Q: The target is a bacterial acylphosphatase: MVMALRTVYLLVTGKVQGVFFRQSTRRTAQALGLCGYVRNLASGQVEALVQGESSAVQVLITYCSTGPERARVDRLDQEELSSENLHQFLTLMGVDSIGEGFSLLPDR

The starting nanobody, numbered sequentially along its chain, is: QVQLQESGGGLVQPGGSLRLSCAASGSLSSAAVVGWYRQVPGKERELVATITHKGVTFFADSARGRFTISRGNAKNTVYLQMNNLKPEDTAVYYCWSLDLDDEVIQTWGQGTQVTVSS

Here is the predicted structure of the unmutated complex.
Amino acid sequence: MVMALRTVYLLVTGKVQGVFFRQSTRRTAQALGLCGYVRNLASGQVEALVQGESSAVQVLITYCSTGPERARVDRLDQEELSSENLHQFLTLMGVDSIGEGFSLLPDR
Amino acid sequence: QVQLQESGGGLVQPGGSLRLSCAASGSLSSAAVVGWYRQVPGKERELVATITHKGVTFFADSARGRFTISRGNAKNTVYLQMNNLKPEDTAVYYCWSLDLDDEVIQTWGQGTQVTVSS
Repeated sequence: MVMALRTVYLLVTGKVQGVFFRQSTRRTAQALGLCGYVRNLASGQVEALVQGESSAVQVLITYCSTGPERARVDRLDQEELSSENLHQFLTLMGVDSIGEGFSLLPDR
Repeated sequence: QVQLQESGGGLVQPGGSLRLSCAASGSLSSAAVVGWYRQVPGKERELVATITHKGVTFFADSARGRFTISRGNAKNTVYLQMNNLKPEDTAVYYCWSLDLDDEVIQTWGQGTQVTVSS
């Protein structure tokens, strides 16, 4: 029996800010036991970094492809991250570390 | 909290088809994600397929191209159509839902056995 730790970066394009997208993503991630973060970008996109058990990560990805009722998701981009690339990726995103929870970060 | 009941499992030969049904005690229209997991004894449950409240679907690599998922007209039923079944599809299949209403709730059915064997 193997538990796979999976890390995925998500970039959500559409009508996704001001529609409860970040908050519902955080609530879903917390309920699924996932770590990471979600935040708004100046481009109008929402980004998330999601880490945890592979099936739980996939459920969150599936949710983000639709979002809450008022959202319109036009595109969901995914990038799998290896453990060896994670720290460098977080530095580029201006994030110190992933804690044990799922955080709602300030806009970038 | 909604209760989930699976049906449609059974014994089938390789290459055969089964349609699993999941009936909810109430509406699934508010569920953010509904889907199916499966479990082989001694292994963790694995995700097979999901469908969102807006109809967007996901399939695990092992299921893609062979399975389809749909919601029923009454919004309290979800179906998993399984075609071209293989012995490695043998498992207990669980219906599952994720609700985001007042609190985030995951609900599991009790499972239905699917056995693919000649």

A: All structures and effects on binding here are computed predictions, plausible guesses rather than measurements.

Q: What happens with His53 to Arg, Phe58 to Ile and Phe59 to Gly, all in the binder's CDR2?

A: This variant is a far poorer predicted binder. His53 originally meets the target's Thr66 and Gly67, and Phe58 rests on its Gln58, while Phe59 makes no consistent contact. The variant has no reliable placement, so new contacts cannot be read.

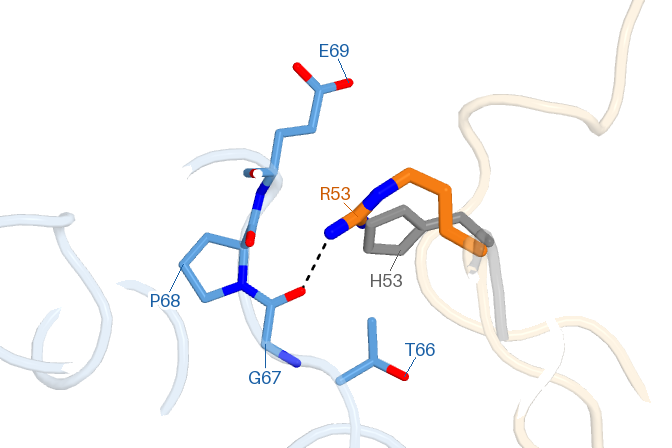
His53 to Arg near target residues Thr66 to Glu69, with the old side chain gray, the new one orange and the target's residues blue. Each close-up shows one of several predicted models, with close polar atoms joined by dashes; a bond that most other predictions lack is treated as absent in the text.

Q: And Phe58 to Ile with Glu103 to Asp in CDR3?

A: It ranks far worse. Glu103 only grazes the target's Arg27 to begin with, and no credible complex emerges to explain the drop.

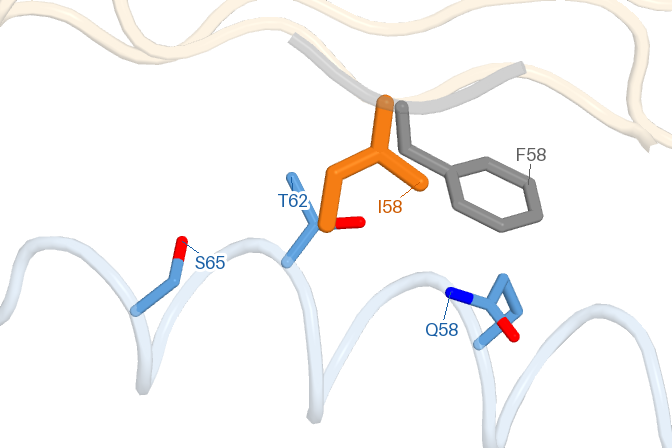
Phe58 to Ile beside the target's Gln58, Thr62 and Ser65.

Q: What about Phe58 to Ile with Asp102 to Phe?

A: The pair is predicted to weaken binding greatly. Asp102 starts with a backbone hydrogen bond to the target's Arg27, but the variant's position is again uncertain. Ile58 is common to these variants, though not yet isolated.

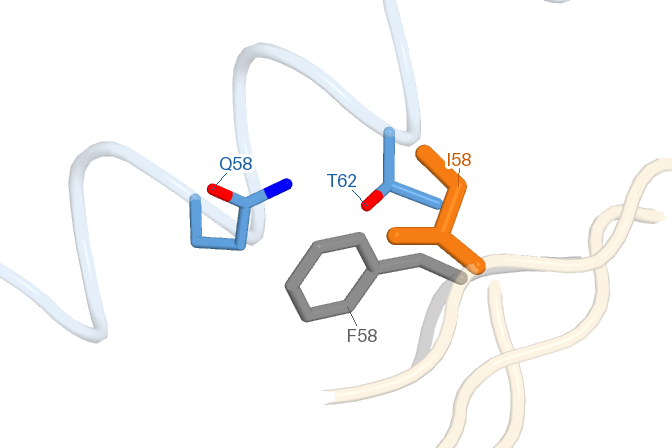
Phe58 to Ile with the target's Gln58 and Thr62.

Q: How does Leu100 to Ile in CDR3 fare?

A: It ranks better and becomes the baseline. Like leucine, isoleucine lies against the target's Thr28 and Tyr63. Its backbone bond to Arg27 goes, while the binder's Val104 gains contact with Thr28. The branch nearer the backbone may help seat the loop against these helices.

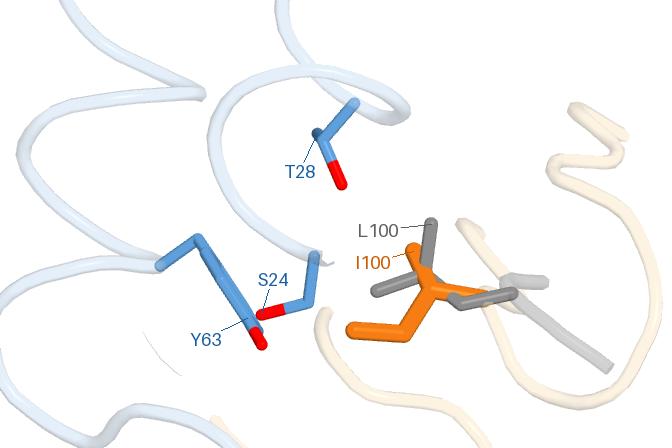
Leu100 to Ile among the target's Ser24, Thr28 and Tyr63.

Q: And Phe58 to Ile by itself?

A: The variant is predicted to bind much more weakly. Position 58 trades the target's Gln58 for Thr62. The binder's Ile100 and Val104 both leave Thr28, although Ile100 gains a backbone bond to Arg27. In this background, the ring may help orient the whole binder.

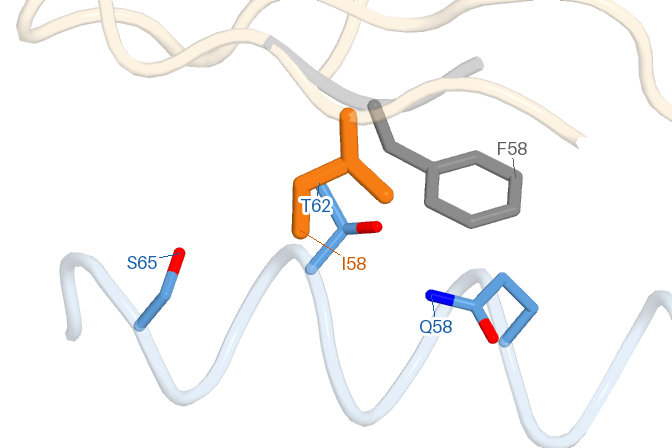
Phe58 to Ile near the target's Gln58, Thr62 and Ser65.

Q: What do Phe59 to Gly and Asp101 to Tyr do?

A: They give a better predicted binder, and both enter the baseline. Tyr101 keeps aspartate's backbone bond to the target's Arg27, adds packing against Phe20 and Pro68, and hydrogen-bonds to Tyr63. A ring with a hydroxyl suits such mixed surroundings. Position 59 has no regular contact either way, but its share cannot be separated.

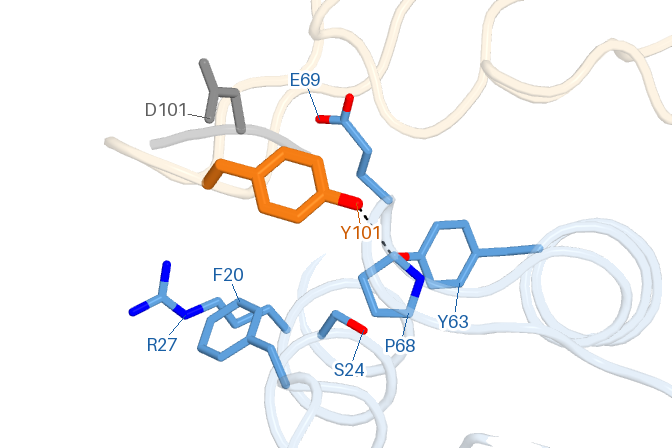
Asp101 to Tyr with the target's Phe20, Arg27, Tyr63 and Pro68.

Q: What follows from His53 to Asn, Phe58 to His and Val104 to Phe?

A: The variant ranks far worse. Asn53 gives up histidine's packing on the target's Thr66 and Pro68, and Phe104 keeps Arg27 but loses Ala31. The binder's Tyr101 also loses its hydrogen bonds. These losses may outweigh His58's new hydrogen bond to the target's Gln58.

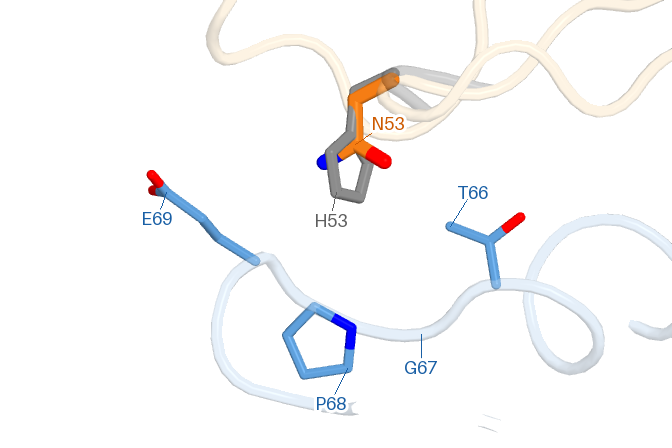
His53 to Asn beside the target's Thr66, Gly67, Pro68 and Glu69.

Q: And Lys54 to Arg, with Ile100 back to Leu?

A: This is a much poorer predicted binder. Arg54 retains lysine's bonds to the backbone of the target's Glu69 and Ala71 but no longer packs against Glu69. Position 100 moves from the target's Ser24 and Arg27 to Thr28 and Tyr63. The result fits a preference for isoleucine, though either replacement could contribute.

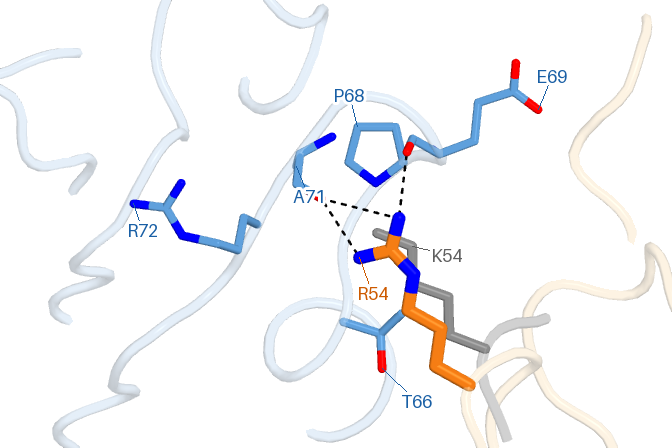
Lys54 to Arg near the target's Thr66, Glu69 and Ala71.

Q: How about Thr52 to Ser, His53 to Arg and Glu103 to Asp?

A: Together they are predicted to strengthen binding, and all join the baseline. Ser52 preserves the hydrogen bond to the target's Thr66. Where histidine lay on Thr66 and Pro68, Arg53 lies along Thr66 and Glu69 and bonds to the backbone of Gly67 and Pro68. Arginine's long, hydrogen-donating side chain plausibly suits these loop carbonyls. The binder's Thr50 gains a bond to the target's Thr62, while Asp103 only brushes Arg27. No single replacement can take the credit.

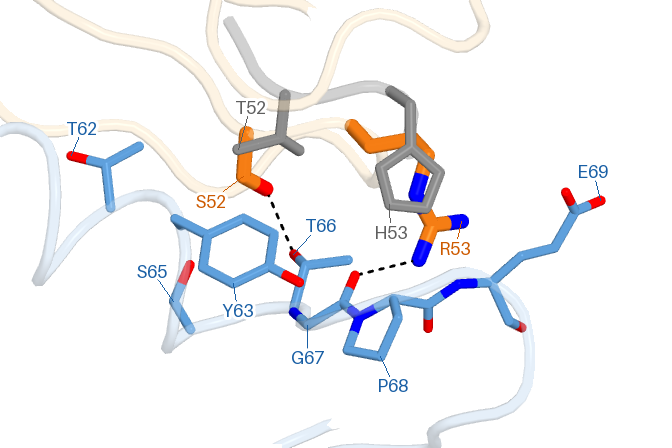
His53 to Arg and Thr52 to Ser, with the target's Thr62 and Thr66 to Glu69.

Q: What about Val56 to Ser in CDR2, with Tyr101 to Trp?

A: That ranks worse. Val56 sits against the target's Ser65, which the smaller serine hardly reaches. Trp101 makes a backbone bond to the target's Arg27, which Tyr101 only skims in this baseline. The lost valine packing may be the cost.

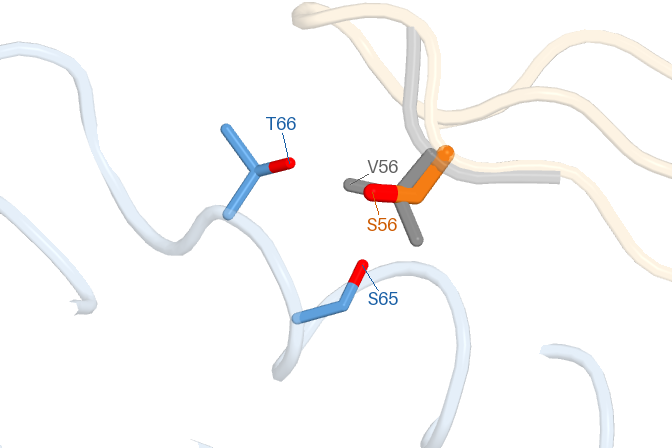
Val56 to Ser beside the target's Ser65 and Thr66.

Q: And Val56 to Asn with Leu98 to Tyr in CDR3?

A: Binding is predicted to be much weaker. Asn56 adds hydrogen bonds to the target's Ser65 and Thr66, and Tyr98 meets Thr28 more fully than leucine does, while the binder's Asp102 loses its bond to Arg27. The contacts do not readily explain so large a drop.

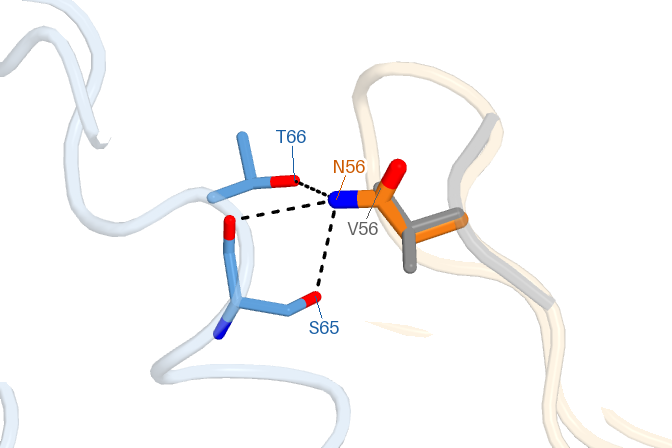
Val56 to Asn with the target's Ser65 and Thr66.

Q: What comes of Arg53 to Leu, Phe58 to Tyr and Asp103 to Gly?

A: The result is a poorer predicted binder. Leucine cannot make arginine's hydrogen bonds to the target loop. Phe58 now spans the target's Gln58, Ile61, Thr62 and Ser65, whereas Tyr58 keeps only Gln58, perhaps because its hydroxyl fits badly. Position 103 stays marginal, and the binder's Asp102 lets go of the target's Arg27.

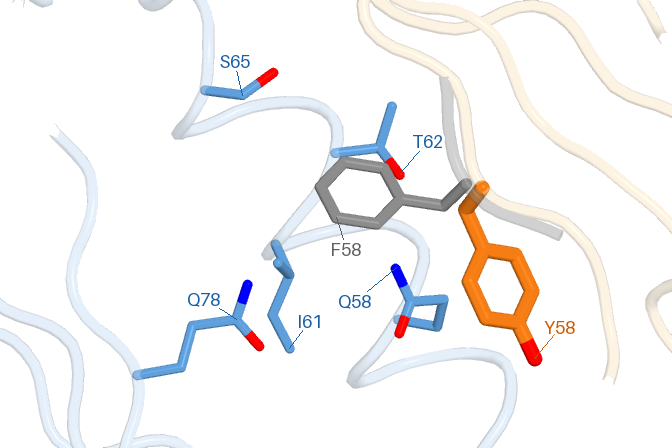
Phe58 to Tyr among the target's Gln58, Ile61, Thr62 and Ser65.

Q: And Arg53 to Ser, Lys54 to Gly and Tyr101 to Trp?

A: The variant ranks about the same, so the baseline stays. The shortened CDR2 side chains lose nearly all contact with the target's Thr66 to Glu69. Meanwhile, Trp101 settles against its Ser24, Tyr63 and Pro68, and the binder's Ile100 and Gln106 gain hydrogen bonds. Gains in CDR3 may offset losses in CDR2.

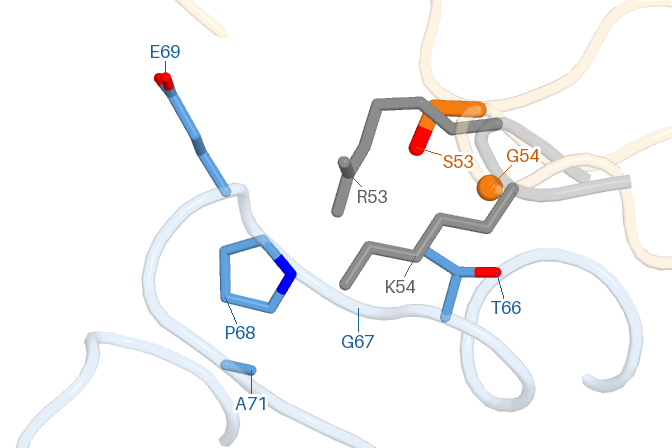
Arg53 to Ser and Lys54 to Gly near the target's Thr66 to Glu69 and Ala71.

Q: How does Arg53 to Ser do with Ile100 to Pro?

A: It ranks far worse. Ser53 again loses the loop bonds. Pro100 keeps the target's Tyr63 and adds Ser24 and Arg27, but the binder's Ala32 leaves Tyr63, and its Thr50 and Ser52 stop packing against Thr62. Proline's rigid backbone may shift the fit, though its effect is not isolated.

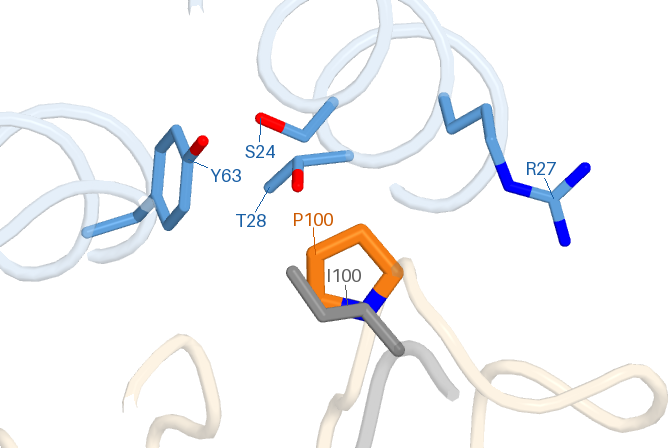
Ile100 to Pro with the target's Ser24, Arg27, Thr28 and Tyr63.

Q: What does Phe58 to Ile alone do on this baseline?

A: Predicted binding is essentially unchanged, and Phe58 stays. Ile58 loses the target's Ser65 but keeps Gln58, Ile61 and Thr62, adding a backbone bond to Gln58, which the binder's Thr50 now bonds to as well. The replacements adopted since its earlier test apparently make the ring less necessary.

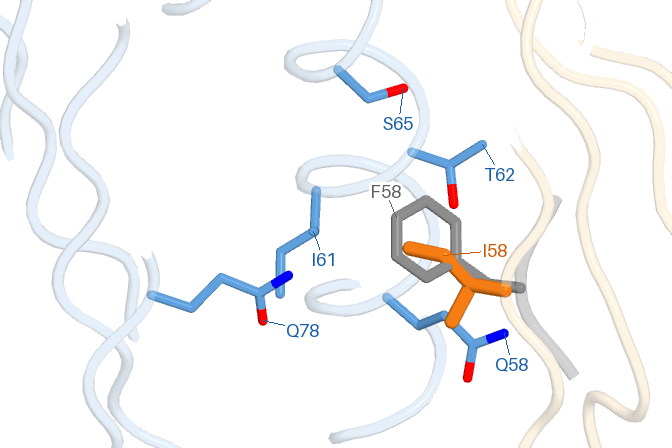
Phe58 to Ile among the target's Gln58, Ile61, Thr62 and Ser65.

Q: And Val33 to Leu in CDR1, with Lys54 to Tyr and Phe58 to Tyr?

A: This variant is predicted to bind far more weakly. In the baseline, Val33 nestles against the target's Thr62 and Tyr63, Lys54 touches Thr66, and Phe58 covers the same helix. Larger side chains might crowd this face, but without a dependable placement that remains a guess.

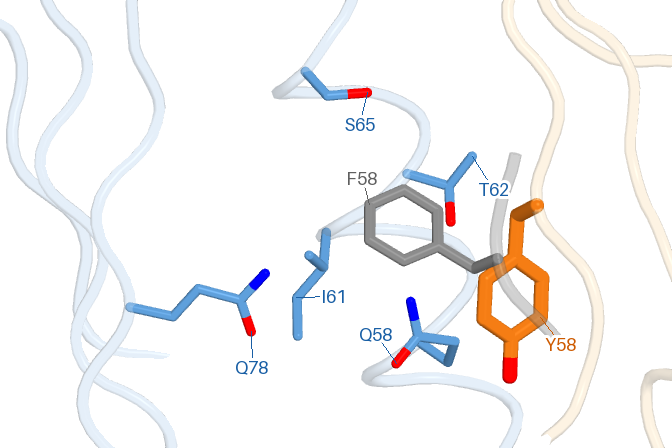
Phe58 to Tyr near the target's Gln58, Ile61, Thr62 and Ser65.

Q: Which design comes out best?

A: The one carrying Thr52 to Ser, His53 to Arg, Phe59 to Gly, Leu100 to Ile, Asp101 to Tyr and Glu103 to Asp. It ranks far better than the start, with a confidently predicted interface: QVQLQESGGGLVQPGGSLRLSCAASGSLSSAAVVGWYRQVPGKERELVATISRKGVTFGADSARGRFTISRGNAKNTVYLQMNNLKPEDTAVYYCWSLDIYDDVIQTWGQGTQVTVSS

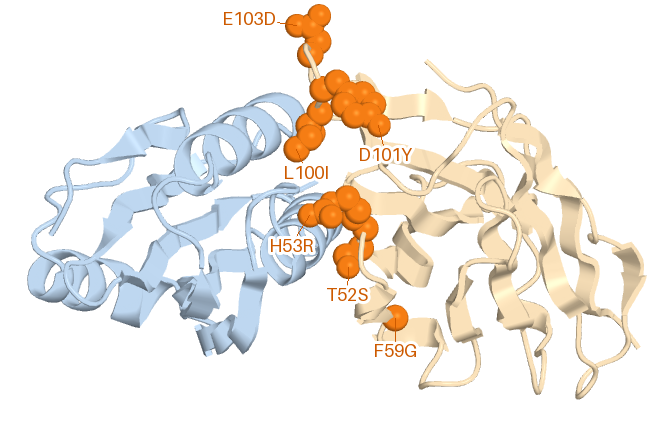
The final complex, target pale blue and binder pale orange, with side chains that differ from the start as orange spheres.

Q: What does this target want from a binder?

A: The predictions favor close packing along the target helix from Ser55 to Thr66. The binder supplies small nonpolar side chains at Ala32, Val33 and Val56, larger ones at Leu47, Phe58 and Trp96, and hydroxyls at Thr50 and Ser52 that bond to the target's Thr62 and Thr66. Isoleucine at binder position 100, against the target's Tyr63, is the one gain shown in isolation.

At the edges, the binder's Arg53 bonds to the target loop at Gly67 and Pro68, while its Asp102 backbone and Val104 meet Arg27. An aromatic residue at 101 appears favorable, though its contacts vary, and Trp101 may compensate for short side chains at 53 and 54.

The predictions argue against polar residues at binder position 56, histidine or tyrosine at 58, and proline at 100, although each appears only alongside other replacements. Phenylalanine is the safer choice at 58, since isoleucine ranges from very costly to neutral depending on the rest of the binder.